Researcher: A tryptophan stands out on a helix at this site. The target is an antitoxin Xre-like helix-turn-helix domain-containing protein from Nevskiaceae: MKLKRIDTYTETDLPAAQRVADASAQAYGTDQHGSAVPAGDAGADWIVRRNAVGLRQAFAIAEAWELPQAALGTLLGTVPRNLQRWRQQVEAGEGLNLSADTVERLSYLLGIWKALGILLPTPANRLLWLRNANTDAPFNGQAPLARLLAGQVADLYVVRHYLDGARS

The starting minibinder has 75 residues: MKEKVLEELTKVAKKIVKEGSYISEKEISYGFYKKFSKVLEKYKSKLTEKEYEKLEELGYLLFLEFLPLVRKKKR

Predicted structure:
Amino acid sequence: MKLKRIDTYTETDLPAAQRVADASAQAYGTDQHGSAVPAGDAGADWIVRRNAVGLRQAFAIAEAWELPQAALGTLLGTVPRNLQRWRQQVEAGEGLNLSADTVERLSYLLGIWKALGILLPTPANRLLWLRNANTDAPFNGQAPLARLLAGQVADLYVVRHYLDGARS
Amino acid sequence: MKEKVLEELTKVAKKIVKEGSYISEKEISYGFYKKFSKVLEKYKSKLTEKEYEKLEELGYLLFLEFLPLVRKKKR
């Protein structure tokens, strides 16, 4: 069985809120790739698998957004040493426990990623949106990425909420 | 086939958010897992092992994406 690595996968430049059902395929890809998540069907085993799958995607997002490890740590409420350890665990096919705070942050990050994929068809436009000053509330002249990197769960929530509203 | 299953998983996630019926994070997490597993089992015979594994991963990503929306509705 041969598996290929897939970084991030985005679809065309069509602006289409009505394509929400297809957005997961666009945001996360549908091609096969290496599995690092151990099999399991009972209790806590699926929780640690979910967390590993989510972290794998968060590492891919950080690469796509050109984030240094410290910045990803800020988004996930953790420090670079933990991220390095988690990356090794995910690559080894291990599941892992995450705090409720990190899981919530991860959930908002995934939603922001998906919403940007729906709203902005090219990776370059997503980076521009993240990095450029934005006059809309809640950014008020700040770059959305700067708001995200303020480091609170509420900062991720606010950006997620804004994007969810923009795609409806 | 993969897109059909993903669409059904997405509908399940949206239904869980709309109904908002859980007492604890553990219960909502188990509810997501159980309902997604039913969808995957429904289509298992029509999927290769690789397709099933990928769809399972996409289900976890959908689970995570929608999880905080349910908690806000419960407030």
């Amino acid at each position: 069985m041969k598996l290929k690595r897939i970084d991030t996968y985005t679809e065309t430049d069509l602006p289409a809120a009505q394509r929400v059902a297809d957005a997961s395929a666009q945001a996360y890809g549908t091609d096969q790739h290496g599995s690092a998540v151990p099999a399991g069907d009972a209790g806590a085993d699926w929780i640690v698998r979910r967390n590993a799958v989510g972290l794998r995607q968060a590492f891919a997002i950080a690469e796509a957004w050109e984030l240094p490890q410290a910045a990803l740590g800020t988004l996930l409420g953790t420090v670079p040493r933990n991220l390095q350890r988690w990356r090794q665990q995910v690559e080894a096919g291990e599941g892992l426990n995450l705090s409720a705070d990190t899981v919530e942050r991860l959930s908002y990050l995934l939603g922001i990623w998906k919403a940007l994929g729906i709203l902005l068809p090219t990776p370059a436009n997503r980076l521009l949106w993240l990095r450029n000053a934005n006059t809309d509330a809640p950014f008020n002249g700040q770059a959305p990425l700067a708001r995200l990197l303020a480091g609170q769960v509420a900062d991720l929530y606010v950006v997620r909420h804004y994007l969810d509203g923009a795609r409806s | 086939m993969k897109e059909k299953v993903l669409e059904e998983l997405t509908k399940v996630a949206k239904k869980i958010v709309k109904e908002g019926s859980y007492i604890s994070e553990k219960e909502i997490s188990y509810g997501f897992y159980k309902k997604f597993s039913k969808v995957l089992e429904k289509y298992k015979s029509k999927l290769t092992e690789k397709e099933y594994e990928k769809l399972e991963e996409l289900g976890y990503l959908l689970f995570l994406e929608f999880l905080p929306l349910v908690r806000k509705k419960k407030r």

How are variants judged?

Modeller: Every effect rests on a computed assessment of a predicted interface, so neither structures nor outcomes are measured. Each variant is compared with the template, the best design so far. Substitutions are always in the binder.

Researcher: Lys2 hydrogen-bonds to target Thr30, Glu51 grazes target Gln32, and Leu61 and Leu64 meet target Leu110. Does Lys2Glu+Glu51Tyr+Leu61Val+Leu64Gln favour binding or disfavour it?

Modeller: It strongly disfavours predicted binding, and no reliable pose emerges. Shortening one leucine and making the other polar may undermine nonpolar packing, though neither change is isolated.

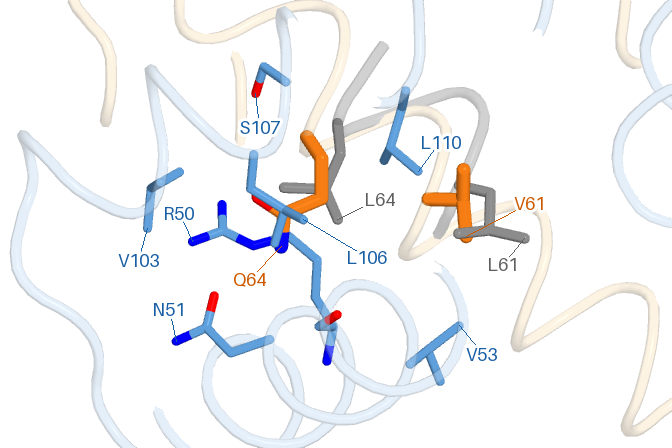
Leu64Gln and Leu61Val overlaid on the template's pose near target Arg50, Val53 and Leu110, with old side chains grey, new ones orange and target residues blue. The close-ups each come from a single predicted structure, whose polar contacts are dashed; a bond that most other predictions lack is treated as absent in the text.

Researcher: Leu6, Ser29, Tyr60 and Glu65 touch target Ala25, Trp46, Arg50 and Lys114, respectively. Is Leu6Ala+Ser29Val+Tyr60Glu+Glu65Lys predicted to be the better binder?

Modeller: No, predicted far worse, with no dependable placement. Lys65 may repel target Lys114, and Glu60 may sacrifice packing.

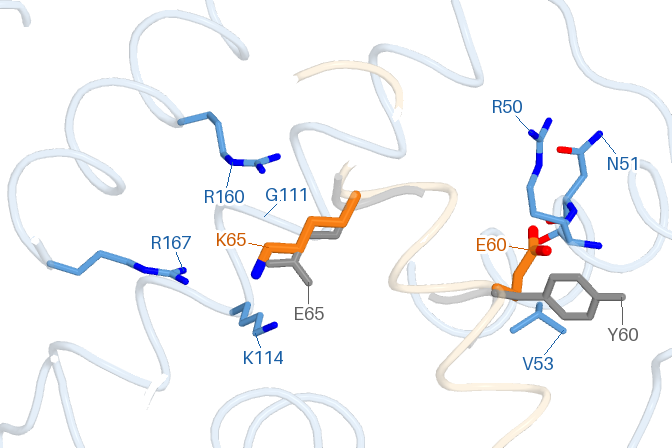
Tyr60Glu and Glu65Lys overlaid on the template's pose near target Arg50, Val53 and Lys114.

Researcher: Arg71 sits in a loop without lasting target contact. State whether Arg71Leu is favourable or unfavourable.

Modeller: Unfavourable, as modelled. The pose shifts, but leucine finds no steady partner either, so the contacts leave this unexplained.

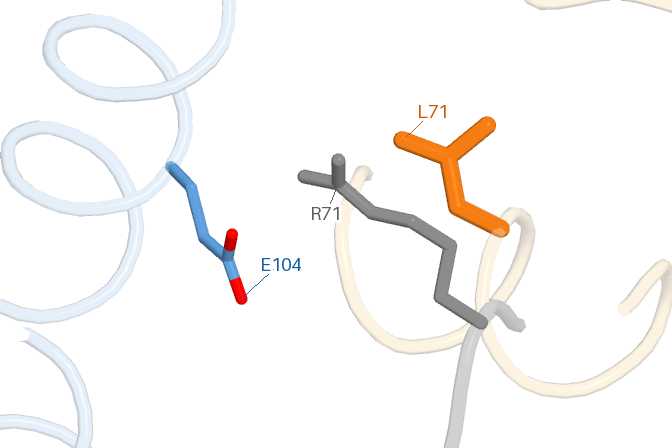
Arg71Leu with target Glu104.

Researcher: Glu53 hydrogen-bonds to target Ser35, Leu62 and Phe66 graze target Lys114, and Lys72 has no steady partner. Is Glu53Ile+Leu62Glu+Phe66Ala+Lys72Ser a downgrade?

Modeller: Yes, a large predicted downgrade. Glu62 pairs with target Lys114, but the binder moves and its residues 2 and 53 lose their hydrogen bonds. Removing bulky nonpolar groups might also loosen its fold.

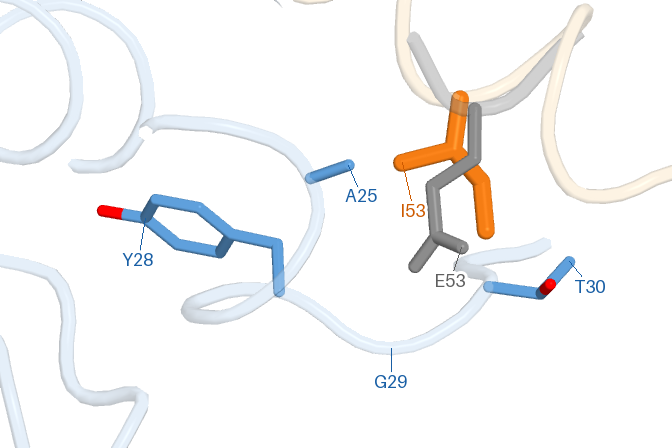
Glu53Ile near target Ala25 and Tyr28, with the template overlaid on the new pose.

Researcher: Tyr60, on the binder's third helix, rests against target Arg49, Arg50 and Val53. Tell me whether Tyr60Met affects binding.

Modeller: It seems to: predicted binding improves, and this becomes the template. Methionine keeps those partners and adds target Trp46, perhaps because a flexible nonpolar chain fits better between the tryptophan and the arginine stems. Binder Tyr30 and Tyr33 also gain packing, while binder Lys2 loses its hydrogen bond.

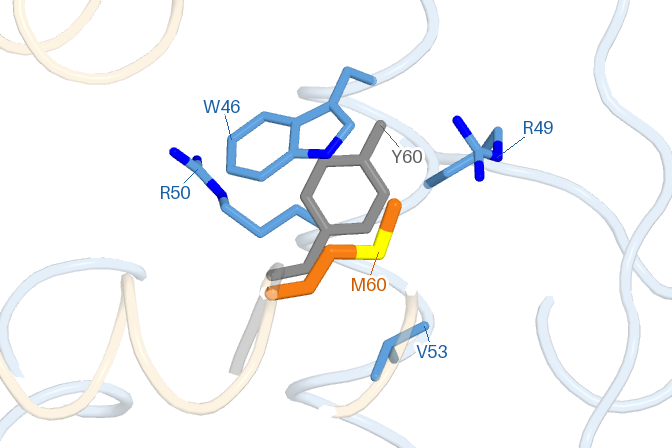
Tyr60Met with target Trp46, Arg49, Arg50 and Val53.

Researcher: Glu51 is now unengaged, Leu64 meets target Leu110, Glu65 pairs with target Lys114 and Arg167, and Leu69 brushes target Arg160. Does Glu51Gly+Leu64Lys+Glu65Arg+Leu69Ile favour binding or disfavour it?

Modeller: It heavily disfavours modelled binding, leaving the pose uncertain. The added positive charges probably suit this basic surface poorly.

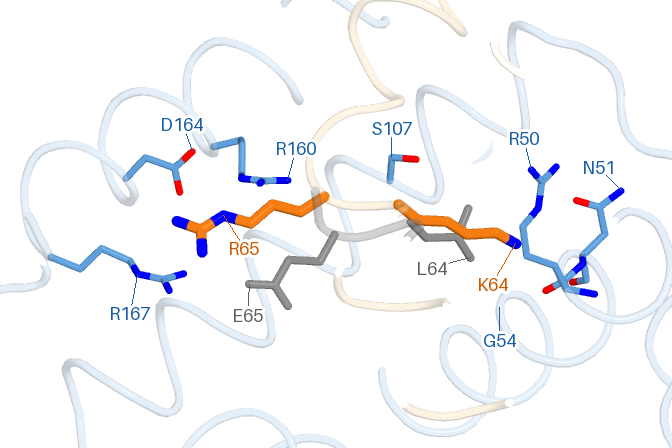
Glu65Arg and Leu64Lys overlaid on the template's pose near target Arg50, Arg160 and Arg167.

Researcher: Glu25 and Leu58 lack steady partners, Leu64 lies against target Arg50 and Leu110, and Leu69 skims target Arg160 and Asp164. Is Glu25Met+Leu58Gln+Leu64Phe+Leu69Tyr predicted to be the better binder?

Modeller: Yes, predicted better, and all four enter the template. In a shifted pose, Phe64 nestles among target Arg50, Gly54, Leu106, Ser107 and Leu110, where glycine plausibly leaves room for a ring. Met25 reaches target Ala100 and Val103, Tyr69 hydrogen-bonds to target Arg160 and Asp164, and Gln58 stays unengaged. No single substitution can take the credit.

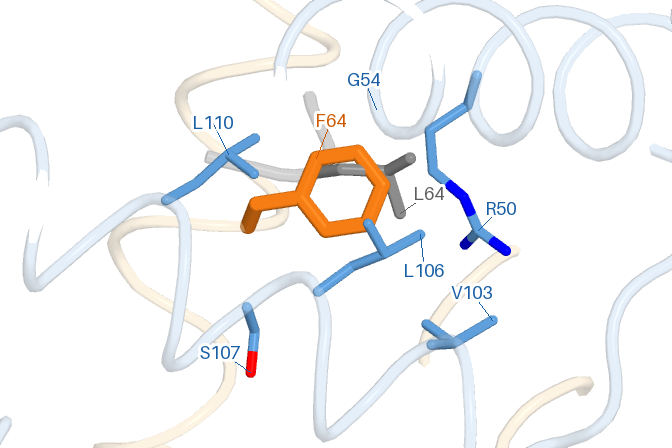
Leu64Phe with target Arg50, Gly54, Leu106, Ser107 and Leu110.

Researcher: Tyr30 hydrogen-bonds to target Asp41, Glu53 is unengaged, Glu65 pairs with target Lys114, and Leu67 touches target Ser107. State whether Tyr30Lys+Glu53Asn+Glu65Leu+Leu67Met is favourable or unfavourable.

Modeller: Neither; the prediction looks neutral, so the template stays. Lys30 still touches target Ile47, and Leu65 leans on target Leu110 and Lys114, possibly offsetting lost polar contacts.

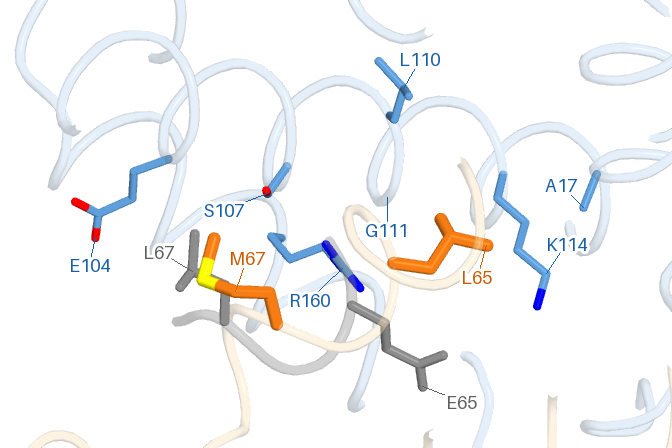
Glu65Leu and Leu67Met with target Ser107, Leu110 and Lys114.

Researcher: In Ile23Thr+Ser24Asp+Lys54Glu+Glu65Leu, only Glu65 starts with steady partners, target Lys114 and Arg160. Should we consider this a downgrade?

Modeller: No, essentially a lateral move in the prediction. Leu65 keeps the backbone hydrogen bond to target Arg160 and adds packing, suggesting the salt bridge is replaceable.

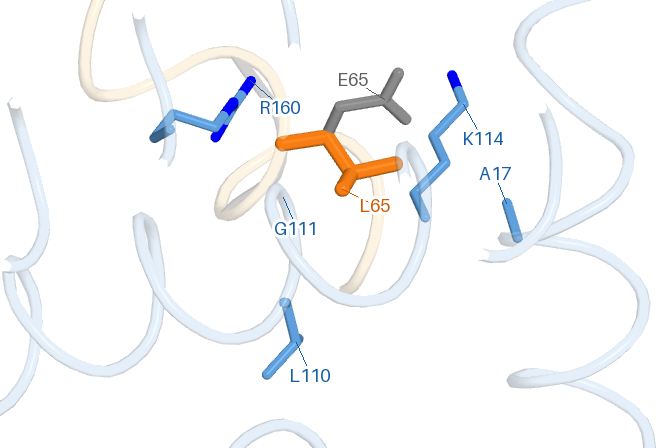
Glu65Leu near target Leu110, Lys114 and Arg160, with the template overlaid on the new pose.

Researcher: Tyr30, on the second helix, hydrogen-bonds to target Asp41 and the backbone of target Ala44. Tell me whether Tyr30Ile affects binding.

Modeller: It doesn't appear to, as computed. Isoleucine loses those bonds but preserves contact with target Gly43 and Ile47, so packing may be what matters here.

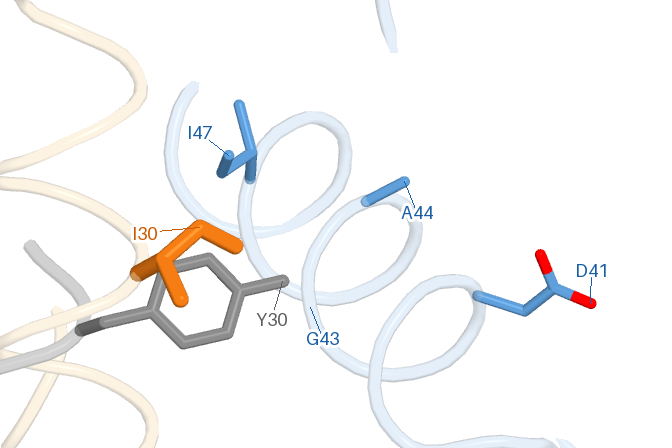
Tyr30Ile with target Asp41, Gly43, Ala44 and Ile47.

Researcher: Leu61 touches target Val53, while Glu41, Tyr52 and Glu53 lack regular contacts. Does Glu41Lys+Tyr52Phe+Glu53Asp+Leu61Phe favour binding or disfavour it?

Modeller: Neither, the prediction suggests. The pose shifts and Phe61 additionally reaches target Gln57 and Leu110, without evident benefit.

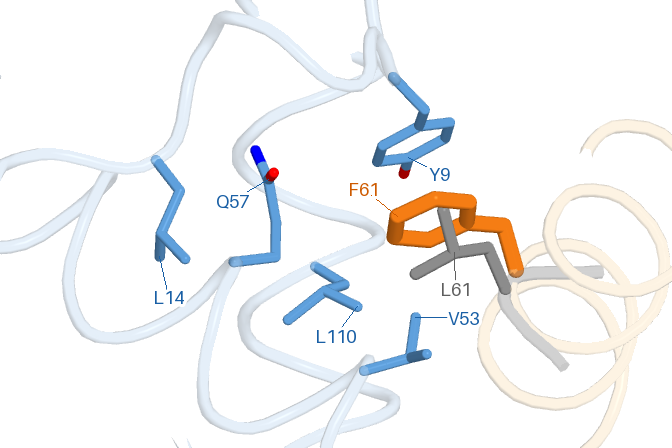
Leu61Phe with target Val53, Gln57 and Leu110.

Researcher: Glu49 is unengaged, Phe63 meets target Trp46 and Arg50, Leu67 touches target Ser107, and Lys72 pairs with target Glu104. Is Glu49Tyr+Phe63Glu+Leu67Lys+Lys72Met predicted to be the better binder?

Modeller: No, predicted comparable. Glu63 hydrogen-bonds to target Trp46 and forms a salt bridge with target Arg50. That may balance Lys67 approaching the same arginine and binder residues 25 and 72 losing their partners.

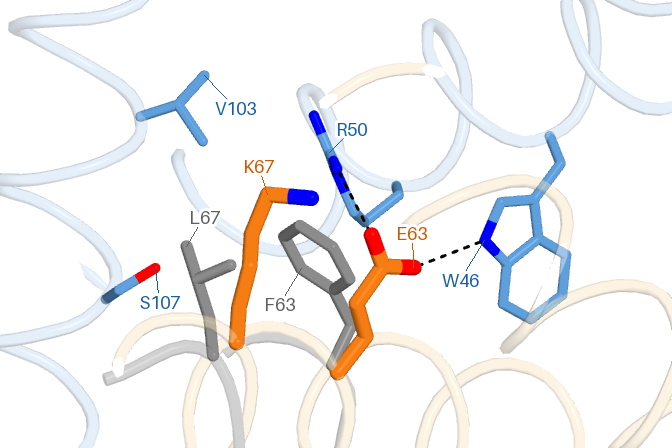
Phe63Glu and Leu67Lys with target Trp46, Arg50 and Val103.

Researcher: Tyr30 and Tyr69 hydrogen-bond to target Asp41 and Asp164, respectively, Glu57 pairs with target Arg56, and Tyr52 is unengaged. State whether Tyr30Phe+Tyr52Phe+Glu57Asp+Tyr69Phe is favourable or unfavourable.

Modeller: Neither; it is modelled as neutral. Those polar links disappear, but Phe30, Asp57 and Phe69 rest against target Ile47, Val53 and Arg160, respectively, which may suffice.

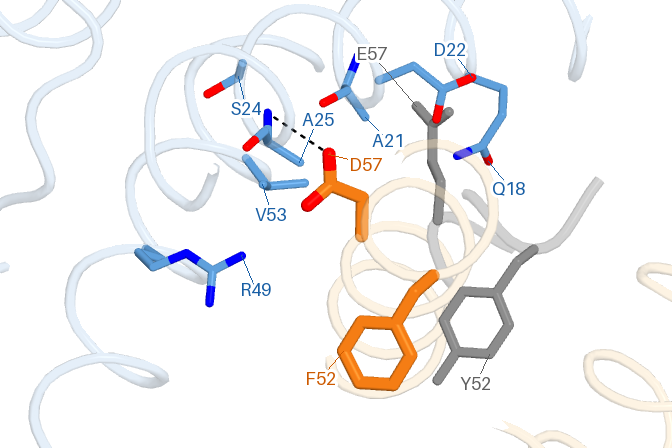
Glu57Asp and Tyr52Phe with target Ala21, Arg49 and Val53.

Researcher: Tyr22 grazes target Glu104, Phe64 sits beside target Gly54, Pro68 meets target Ser107 and Tyr108, and Tyr69 bonds to target Arg160 and Asp164. Is Tyr22Val+Phe64Tyr+Pro68Met+Tyr69Asn a downgrade?

Modeller: Yes, a predicted downgrade. Tyr64 keeps its packing and hydrogen-bonds to the backbone of target Arg50, but Met68 leaves target Ser107 and Asn69 only skims target Arg160. Those losses, or the cost of burying a hydroxyl, could be responsible.

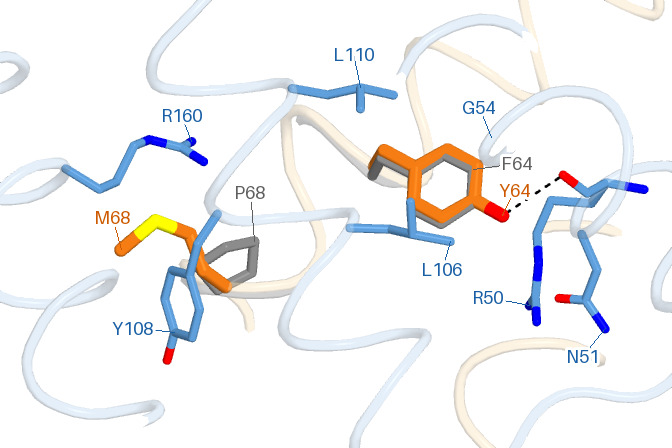
Phe64Tyr and Pro68Met with target Arg50, Gly54, Tyr108 and Arg160.

Researcher: Tyr33 covers target Ala42, Gly43 and Trp46, Glu56 pairs with target Arg49, and Tyr52 and Glu53 are unengaged. Tell me whether Tyr33Ala+Tyr52Phe+Glu53Asn+Glu56Asp affects binding.

Modeller: It isn't predicted to. Ala33 still touches target Trp46 and Asp56 keeps the salt bridge, so shorter side chains seem adequate.

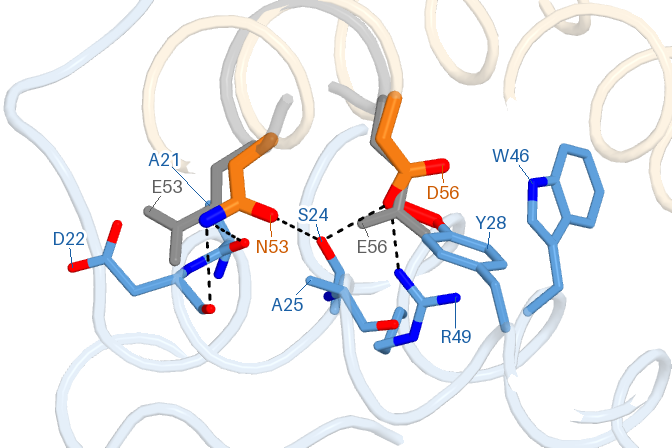
Glu56Asp and Glu53Asn with target Tyr28, Trp46 and Arg49.

Researcher: Phe32 brushes target Trp46, Tyr33 lies against it, Leu67 meets target Ser107, and Glu53 has no partner. Does Phe32Asn+Tyr33Phe+Glu53Asp+Leu67His favour binding or disfavour it?

Modeller: It sharply disfavours predicted binding, and the binder docks differently. Phe33 and His67 retain those partners, while Asn32 disengages. Losing Phe32 might disturb the binder's own core, but the contacts don't settle the cause.

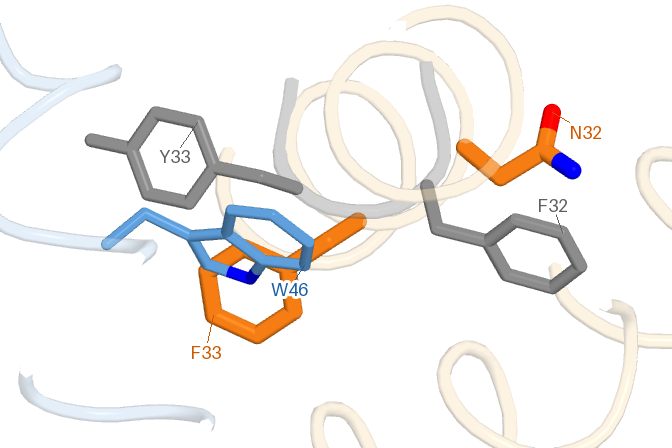
Tyr33Phe and Phe32Asn near target Trp46, with the template overlaid on the new pose.

Researcher: Glu53 makes no persistent target contact. Is Glu53Lys predicted to be the better binder?

Modeller: No, predicted comparable. Lysine is equally unengaged, which probably explains the tolerance, although the pose shifts and binder Glu57 loses its salt bridge to target Arg56.

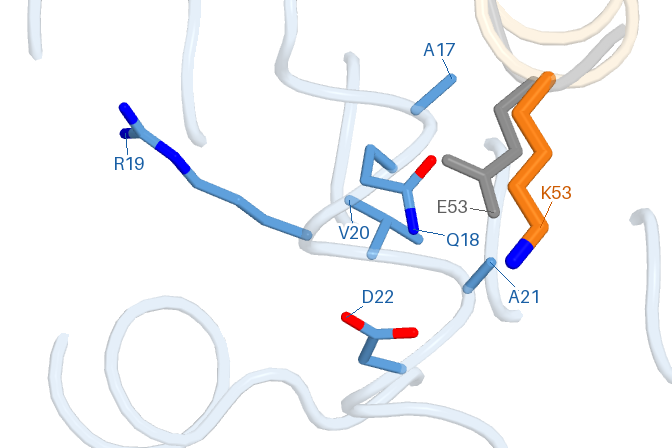
Glu53Lys with target Gln18, Arg19 and Asp22.

Researcher: Which design is best overall?

Modeller: The one carrying Glu25Met+Leu58Gln+Tyr60Met+Leu64Phe+Leu69Tyr, predicted to bind far better than the start, with a confidently modelled interface: MKEKVLEELTKVAKKIVKEGSYISMKEISYGFYKKFSKVLEKYKSKLTEKEYEKLEEQGMLLFFEFLPYVRKKKR

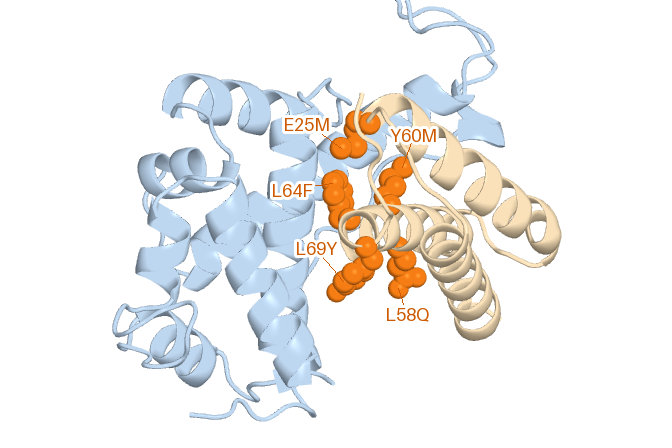
The final complex, with the target pale blue, the binder pale orange and side chains that differ from the start as orange spheres.

Researcher: What does this target want from a binder?

Modeller: The predictions favour a nonpolar centre on the binder's third helix, with flexible Met60 beside target Trp46 and Phe64 against target Gly54 and Leu110. Only Met60 has an isolated benefit; Phe64 arrives together with nonpolar Met25 and aromatic Tyr69.

Around that centre, the binder accepts tyrosine, phenylalanine or isoleucine at 30, either acid at 56, leucine or phenylalanine at 61, phenylalanine or glutamate at 63, and glutamate or leucine at 65. The predictions favour keeping binder Arg71, for unclear reasons. From combined substitutions only, they argue against polar or charged residues at 64, an acid at 60, positive charge at 65 facing target Lys114, and removing the rings at 32, 66 or 69.